# Editing an antibody against an alpha/beta fold hydrolase

The starting design was an antibody Fv set against an alpha/beta fold hydrolase from Enterobacteriaceae, whose sequence here may be just one domain. Every structure and outcome below was computed, and none was measured.

Target sequence: MNTIYERGASPFIPGFELRDVVLENGIMLRVAIGGSGAPLVMLHGHPQNHVTWRKVAPELAKYYTVILPDLRGYGDSSKPASDETHRPYSKRVMANDIVMLMNALQIQTFSFIGDG

Starting design: VH: QVQLQQSGAELARPGASVKLSCKASGYTFTWYNMNWVKQRTGQGLEWIGEININLGLIYYNEKFKGKATLTADKSSSTAYMQLSSLTSEDSAVYFCTRVNVDSSDGGYYFDYWGQGTLVTVSA VL: QAVVTQESALTTSPGETVTLTCRSSTGAITDSHFANWVQEKPDHLFTGLIGGTSNRLPGVPARFSGSLIGDKAALTITGAQTEDEAIYFCALKYNNVWVFGGGTKLTVL

Modelled complex:
Amino acid sequence: MNTIYERGASPFIPGFELRDVVLENGIMLRVAIGGSGAPLVMLHGHPQNHVTWRKVAPELAKYYTVILPDLRGYGDSSKPASDETHRPYSKRVMANDIVMLMNALQIQTFSFIGDG
Amino acid sequence: QVQLQQSGAELARPGASVKLSCKASGYTFTWYNMNWVKQRTGQGLEWIGEININLGLIYYNEKFKGKATLTADKSSSTAYMQLSSLTSEDSAVYFCTRVNVDSSDGGYYFDYWGQGTLVTVSA
Amino acid sequence: QAVVTQESALTTSPGETVTLTCRSSTGAITDSHFANWVQEKPDHLFTGLIGGTSNRLPGVPARFSGSLIGDKAALTITGAQTEDEAIYFCALKYNNVWVFGGGTKLTVL
């Protein structure tokens, strides 16, 4: 069962709200959400977090409902306890996290922008 | 077929509150935003606010902050608007209208409208 | 606070082309305003026509088209019909807030 915790206004991105979303696989993702319009997910690259988007997200929020997750292992999201190799951080595993996130948010269709 | 079925007419005294409902059918309720619009007799439309059903984001016309409260019940596919501290200025017909947010449809638009709920505030 | 202005009334005849306009007090209307056009017929029968400036909603007759003309949004009815007699509202999005115009009463004689 997905659980969503409200964490208040983003201190970094004006007009955005923070959520902690516990995915079905047990990973928790920190997400900033704001704006109105069609859903747009923006994925940061290594070694960043969702705040890398802070200069562009407010402008895009005029056109989209903008969703900014911290990927697993980054920012305020879960960092799997293994701390071992990069196996739990494969592109496939991290892509599955985003699919689970969209399902938890009940979003069927969305656009996305990735930083790498 | 998409339908938005609104609750029946309301007669209220000044200072009371009313809660209007808008029951959606024929589509997946959480995939669309719900909006509320006010129309006074012989006047144009005033947008009250929008609730994003799945994300819980709510935006209000500044004029209606403190007057209107938007909520939704996903299990019954019903959107609600509560109007508080009623005055004669609140006498109007109120509409719910669905907003399509799917970018594949080429826009962000009001596609289906409820039949309206008459609210009359009198002493 | 933005004000959205429309012609109060227009008269046309069957078969004629008529253009309704929508102006923003804040300046030129762009695609960022997602201009919408909505038709009202008696009694409180609302039908969405156009969204996102020019995108015709499913089932809306092809004679209805939306565009930007100069600084305004426009609804054009090419070959007006008697059933097009109605009130037409435009709505513009300003960030997360919508503003409706006052509506244009179109008479088809």

Residues are numbered sequentially along each chain, not by an antibody scheme. The antibody lay across the target's G35–G37 loop, which met heavy-chain Y59, V101 and Y108 and light-chain K93 and N96. Heavy-chain T30, W31 and N54 addressed the target's L105–Q108 stretch, with heavy-chain L55 resting on I33 and L105. The light chain also reached target K62 and Y63, in a helix. Each step was compared with the baseline, the best design up to that point.

## Step 1: heavy-chain L55F

Predicted affinity fell sharply with L55F. In CDR-H2, the leucine had nestled against target I33 and L105 while its backbone hydrogen-bonded to R19. The variant could not be placed reliably on the target. Phenylalanine is also hydrophobic, so its larger, rigid ring may simply have been the wrong shape.

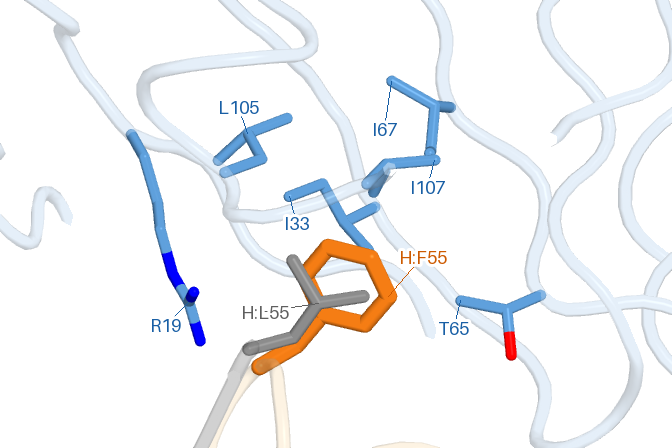
Heavy-chain L55F near target R19, I33 and L105, with the old side chain gray, the new one orange and target residues blue. These views use one predicted model apiece and draw its polar contacts as dashes; only those that persist from model to model count as bonds in the text.

## Step 2: heavy-chain W31M + L57N

W31M + L57N was expected to hurt badly. W31, in CDR-H1, had leaned on target Q108, and L57, in CDR-H2, had grazed E17, R19, I33, G35 and T65. No dependable binding geometry emerged. Losing a broad aromatic face or putting a polar amide near I33 could each have been costly.

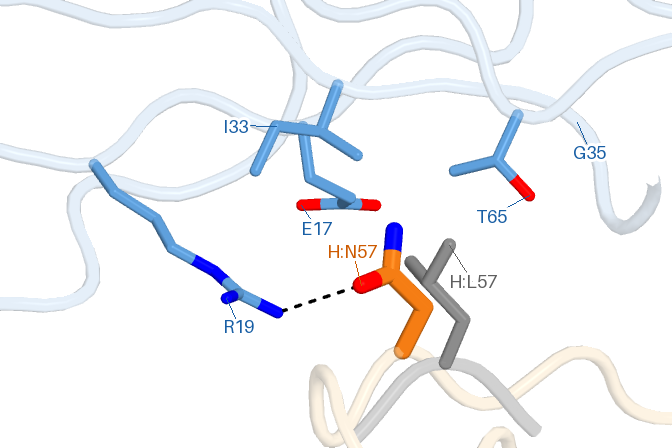
Heavy-chain L57N with target E17, R19, I33, G35 and T65.

## Step 3: heavy-chain L55R + S103Y

L55R + S103Y was predicted to diminish binding greatly. Arginine brought a positive charge to the leucine's hydrophobic site, near the target's own R19. Tyrosine added bulk in CDR-H3, where serine had only brushed target A38 and S111. The complex was too uncertain to interpret, though step 1 made position 55 a suspect.

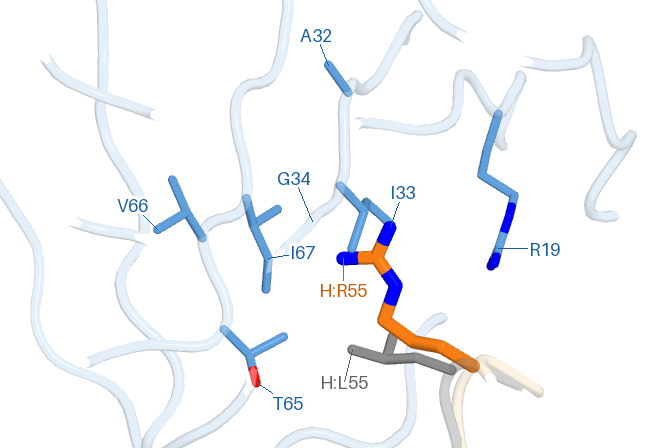
Heavy-chain L55R, overlaid on the baseline's pose, near target R19, I33 and I67.

## Step 4: heavy-chain L57F + Y108V

With L57F + Y108V, predicted affinity was far lower. The first edit enlarged a side chain near target I33, and the second removed a CDR-H3 ring that had covered S36 and G37. Without a credible model of the complex, crowding and lost coverage both remained possible causes. The starting design was still the baseline.

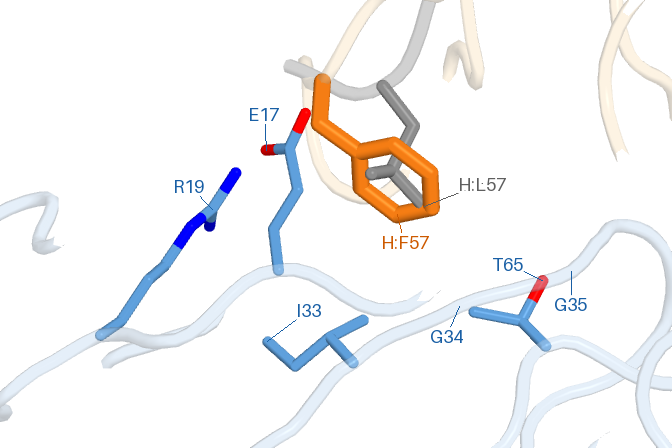
Heavy-chain L57F beside target E17, R19, I33 and G34.

## Step 5: heavy-chain D102Q

Predicted affinity rose with D102Q. The CDR-H3 aspartate had hardly reached target T109, whereas glutamine lay against P39 and I107 and hydrogen-bonded to the backbone of Q108 and T109. Its longer, neutral side chain can donate as well as accept hydrogen bonds, which probably suited this exposed backbone. Heavy-chain L57 also settled onto target I33, while light-chain F34 lost contact with Y63. The edit joined the baseline.

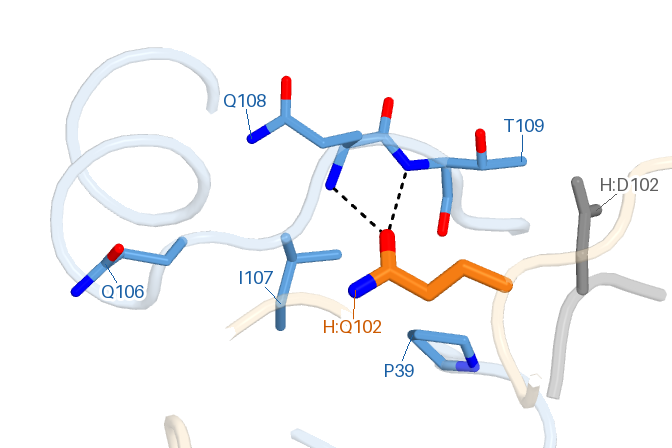
Heavy-chain D102Q with target P39, I107, Q108 and T109.

## Step 6: heavy-chain T30N + N33W + N54T

T30N + N33W + N54T was predicted to be harmless but no real help. Position 30 lost its hydrogen bond and most of its contact with target Q106. Tryptophan at the previously idle position 33 covered G35 and S36, bonding to the S36 backbone. T54 exchanged a bond to the L105 backbone for one to Q106. Heavy-chain W31 shifted from target Q108 toward P39, T65 and I107, and Q102 left P39. Gains and losses apparently cancelled, and the baseline stayed.

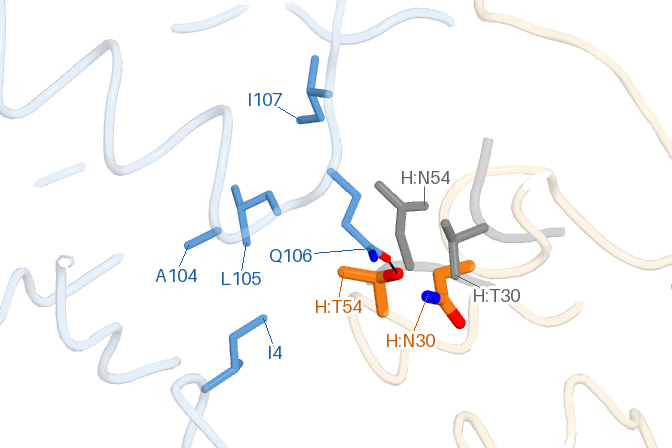
Heavy-chain N54T and T30N near target L105, Q106 and I107.

## Step 7: light-chain S32T + N95S

S32T + N95S was predicted to boost binding, and both edits were kept. Position 32, in CDR-L1, touched target Y63 before and after, as position 95, in CDR-L3, did K62. Threonine adds a methyl group and serine is more compact than asparagine, but the unchanged contacts did not explain the gain.

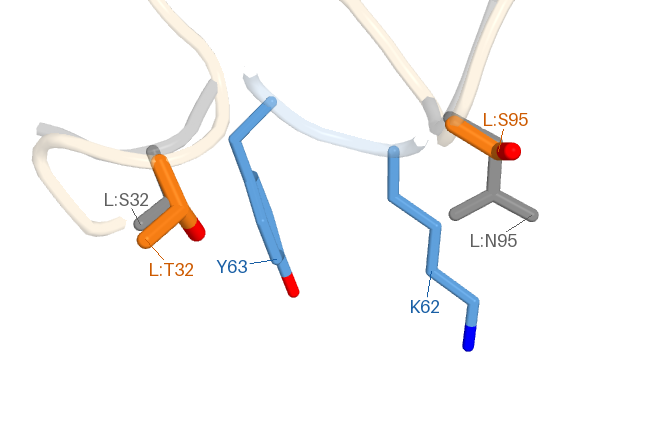
Light-chain N95S and S32T with target K62 and Y63.

## Step 8: heavy-chain N52D + light-chain S95Y

This pair was predicted to be very harmful and was dropped. Heavy-chain N52 had sat in faint contact with target T65, and light-chain S95 against K62. The variant had no trustworthy placement. A partly buried charge at 52 or an oversized ring at 95 might have been responsible.

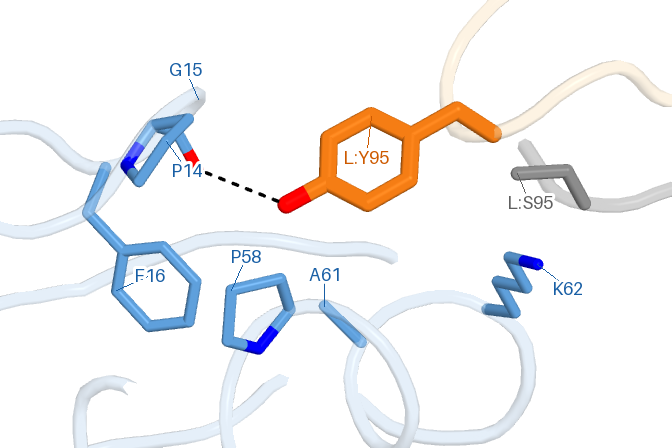
Light-chain S95Y near target P58, A61 and K62.

## Step 9: heavy-chain G56S

G56S left predicted affinity about level. The CDR-H2 glycine had skimmed target R19. Serine formed a hydrogen bond to E6, while heavy-chain Y59 lost contact with S36. An added hydrogen bond need not pay, since it often replaces one to water. The baseline kept glycine.

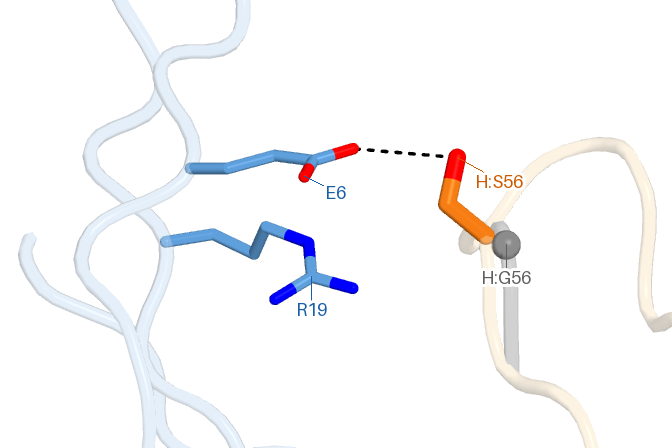
Heavy-chain G56S with target E6 and R19.

## Step 10: heavy-chain Y108P + light-chain N96T

Y108P + N96T was expected to help, and it became the baseline. Heavy-chain Y108 had pressed on target G37 and bonded to its backbone, whereas proline scarcely reached it. Light-chain T96 gave up the asparagine's hydrogen bonds to S36 but lay against G35 and S36.

Elsewhere, heavy-chain E50 gained a hydrogen bond to target S36, and W31 one to Q108. Heavy-chain Q102 traded its P39 contact and its bonds to the target backbone for a bond to the T109 side chain. The benefit may have come from this resettling or from proline stiffening CDR-H3, and neither edit could be credited alone.

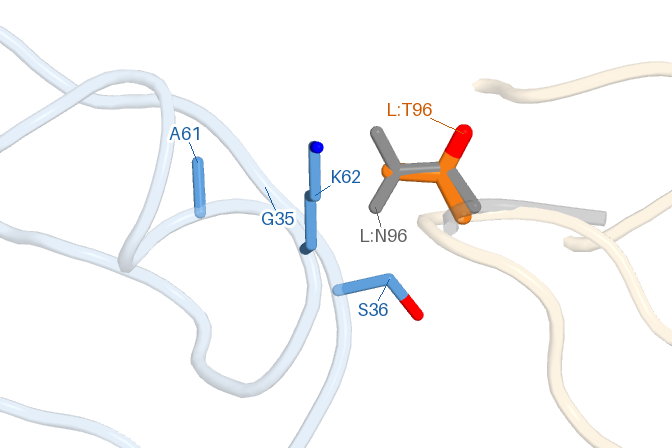
Light-chain N96T with target G35, S36, A61 and K62.

## Step 11: heavy-chain T30N + N52L + N100D

Predicted affinity was higher with T30N + N52L + N100D, and all three were carried forward. N30 still touched target Q106, without threonine's hydrogen bond. L52 lightly met G35 and S36 as well as T65, and position 100 had no lasting target contact in either form.

The clearer changes were indirect. Heavy-chain W31 bonded to target Q106, N54 moved against it, and Q102 returned to P39, although Q102 and S103 gave up some contacts with T109. A closer fit around Q106 may have contributed.

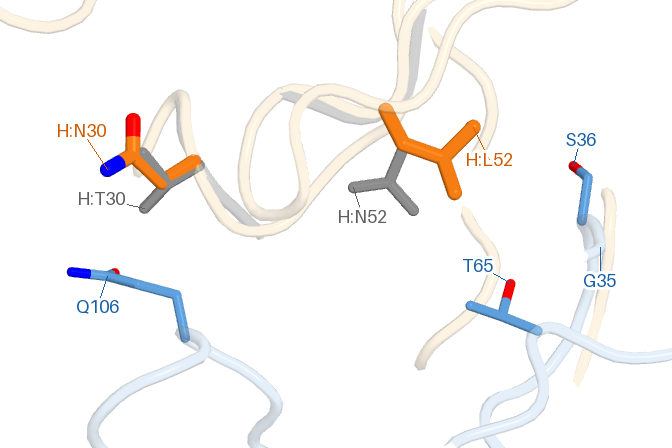
Heavy-chain T30N and N52L with target G35, S36, T65 and Q106.

## Step 12: heavy-chain N54D + Y59R + light-chain K93R

Predicted affinity fell steeply with these edits, and no convincing complex formed in the model. All three original residues had bonded to target backbone: heavy-chain N54 at L105 and Q106, Y59 at G35, and light-chain K93 at S36 and K62. Aspartate lacks asparagine's donor group, and arginine differs in shape from both tyrosine and lysine, so any of these bonds may have suffered. The baseline stood.

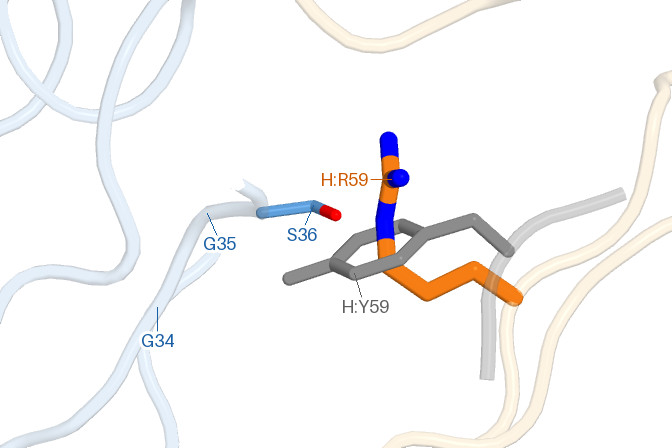
Heavy-chain Y59R, superposed on the baseline's pose, with target G34, G35 and S36.

## Step 13: heavy-chain N30Y + L52A + Y59D

N30Y + L52A + Y59D was predicted to diminish binding and was not kept. Y30 stayed on target Q106, but A52 lost the leucine's light contacts. D59 only grazed G35 and S36, without tyrosine's bond to the G35 backbone. Heavy-chain W31 let go of Q106, and E50 lost its bond to S36. New contacts, including heavy-chain K74 with Q106 and light-chain K93 with S36, did not compensate. Thinner coverage of the target's loop was a plausible cause.

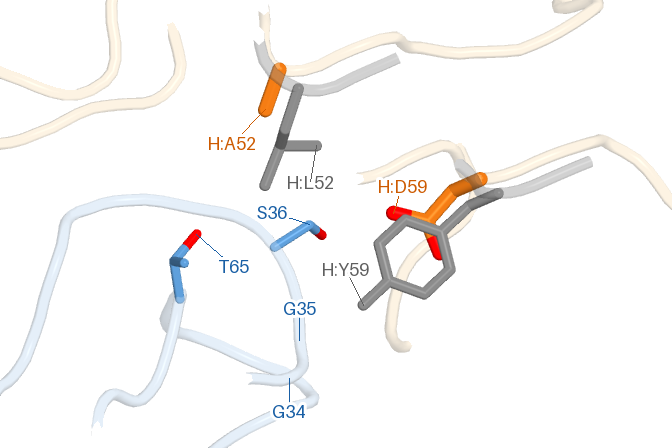
Heavy-chain Y59D and L52A with target G34, G35, S36 and T65.

## Step 14: heavy-chain L55K + light-chain S95D

L55K + S95D was expected to hurt severely, and the variant's position on the target was unresolved. Lysine put a charge where leucine had met target I33 and L105. Aspartate at light-chain 95 might have paired with target K62, but its own effect could not be separated from that of L55K.

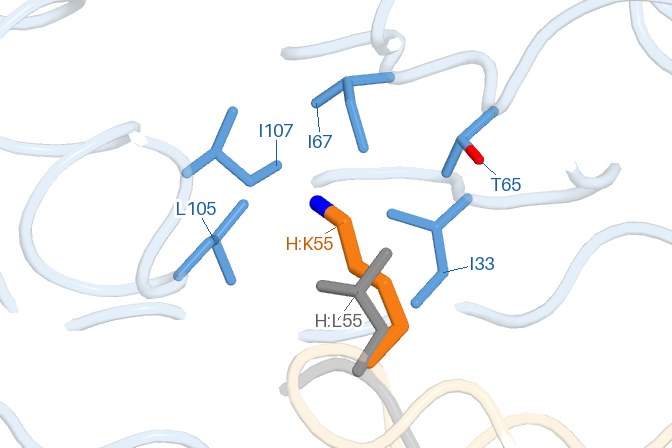
Heavy-chain L55K, placed on the baseline's pose, near target I33, I67 and L105.

## The final design and what the target wants

The best design came from step 11, with a confidently modelled interface and far higher predicted affinity than the start. It carried heavy-chain T30N + N52L + N100D + D102Q + Y108P and light-chain S32T + N95S + N96T.

Final design: VH: QVQLQQSGAELARPGASVKLSCKASGYTFNWYNMNWVKQRTGQGLEWIGEILINLGLIYYNEKFKGKATLTADKSSSTAYMQLSSLTSEDSAVYFCTRVDVQSSDGGPYFDYWGQGTLVTVSA VL: QAVVTQESALTTSPGETVTLTCRSSTGAITDTHFANWVQEKPDHLFTGLIGGTSNRLPGVPARFSGSLIGDKAALTITGAQTEDEAIYFCALKYSTVWVFGGGTKLTVL

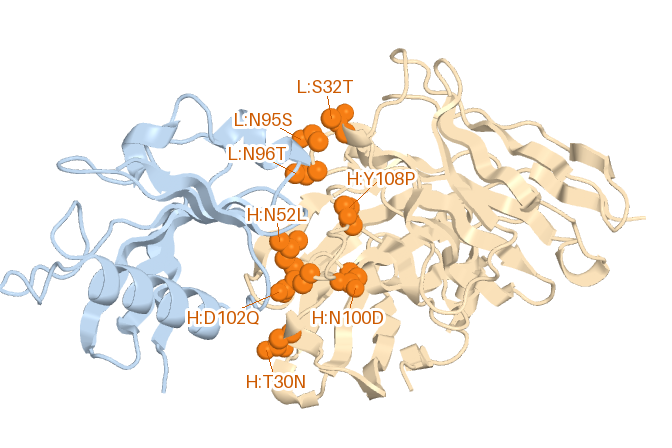
The final complex, with the target pale blue, the antibody pale orange and side chains that differ from the start as orange spheres.

The predictions favored glutamine at heavy-chain 102, reaching the target's Q108–T109 backbone, and this was the only gain traced to a single edit. They also favored leucine at heavy-chain 55, against target I33 and L105.

The remaining preferences rested on combined edits. In the heavy chain, they were leucine at 57 beside target I33, tryptophan at 31 and a neutral polar residue at 54 around Q106, and tyrosine at 59 over G35 and S36. In the light chain, they were lysine at 93 for backbone hydrogen bonds and small hydroxyl-bearing residues at 32, 95 and 96.

The predictions argued against a ring at heavy-chain 55 and, less directly, against charge at 55 or 59. Extra contacts alone were no guarantee of a predicted gain.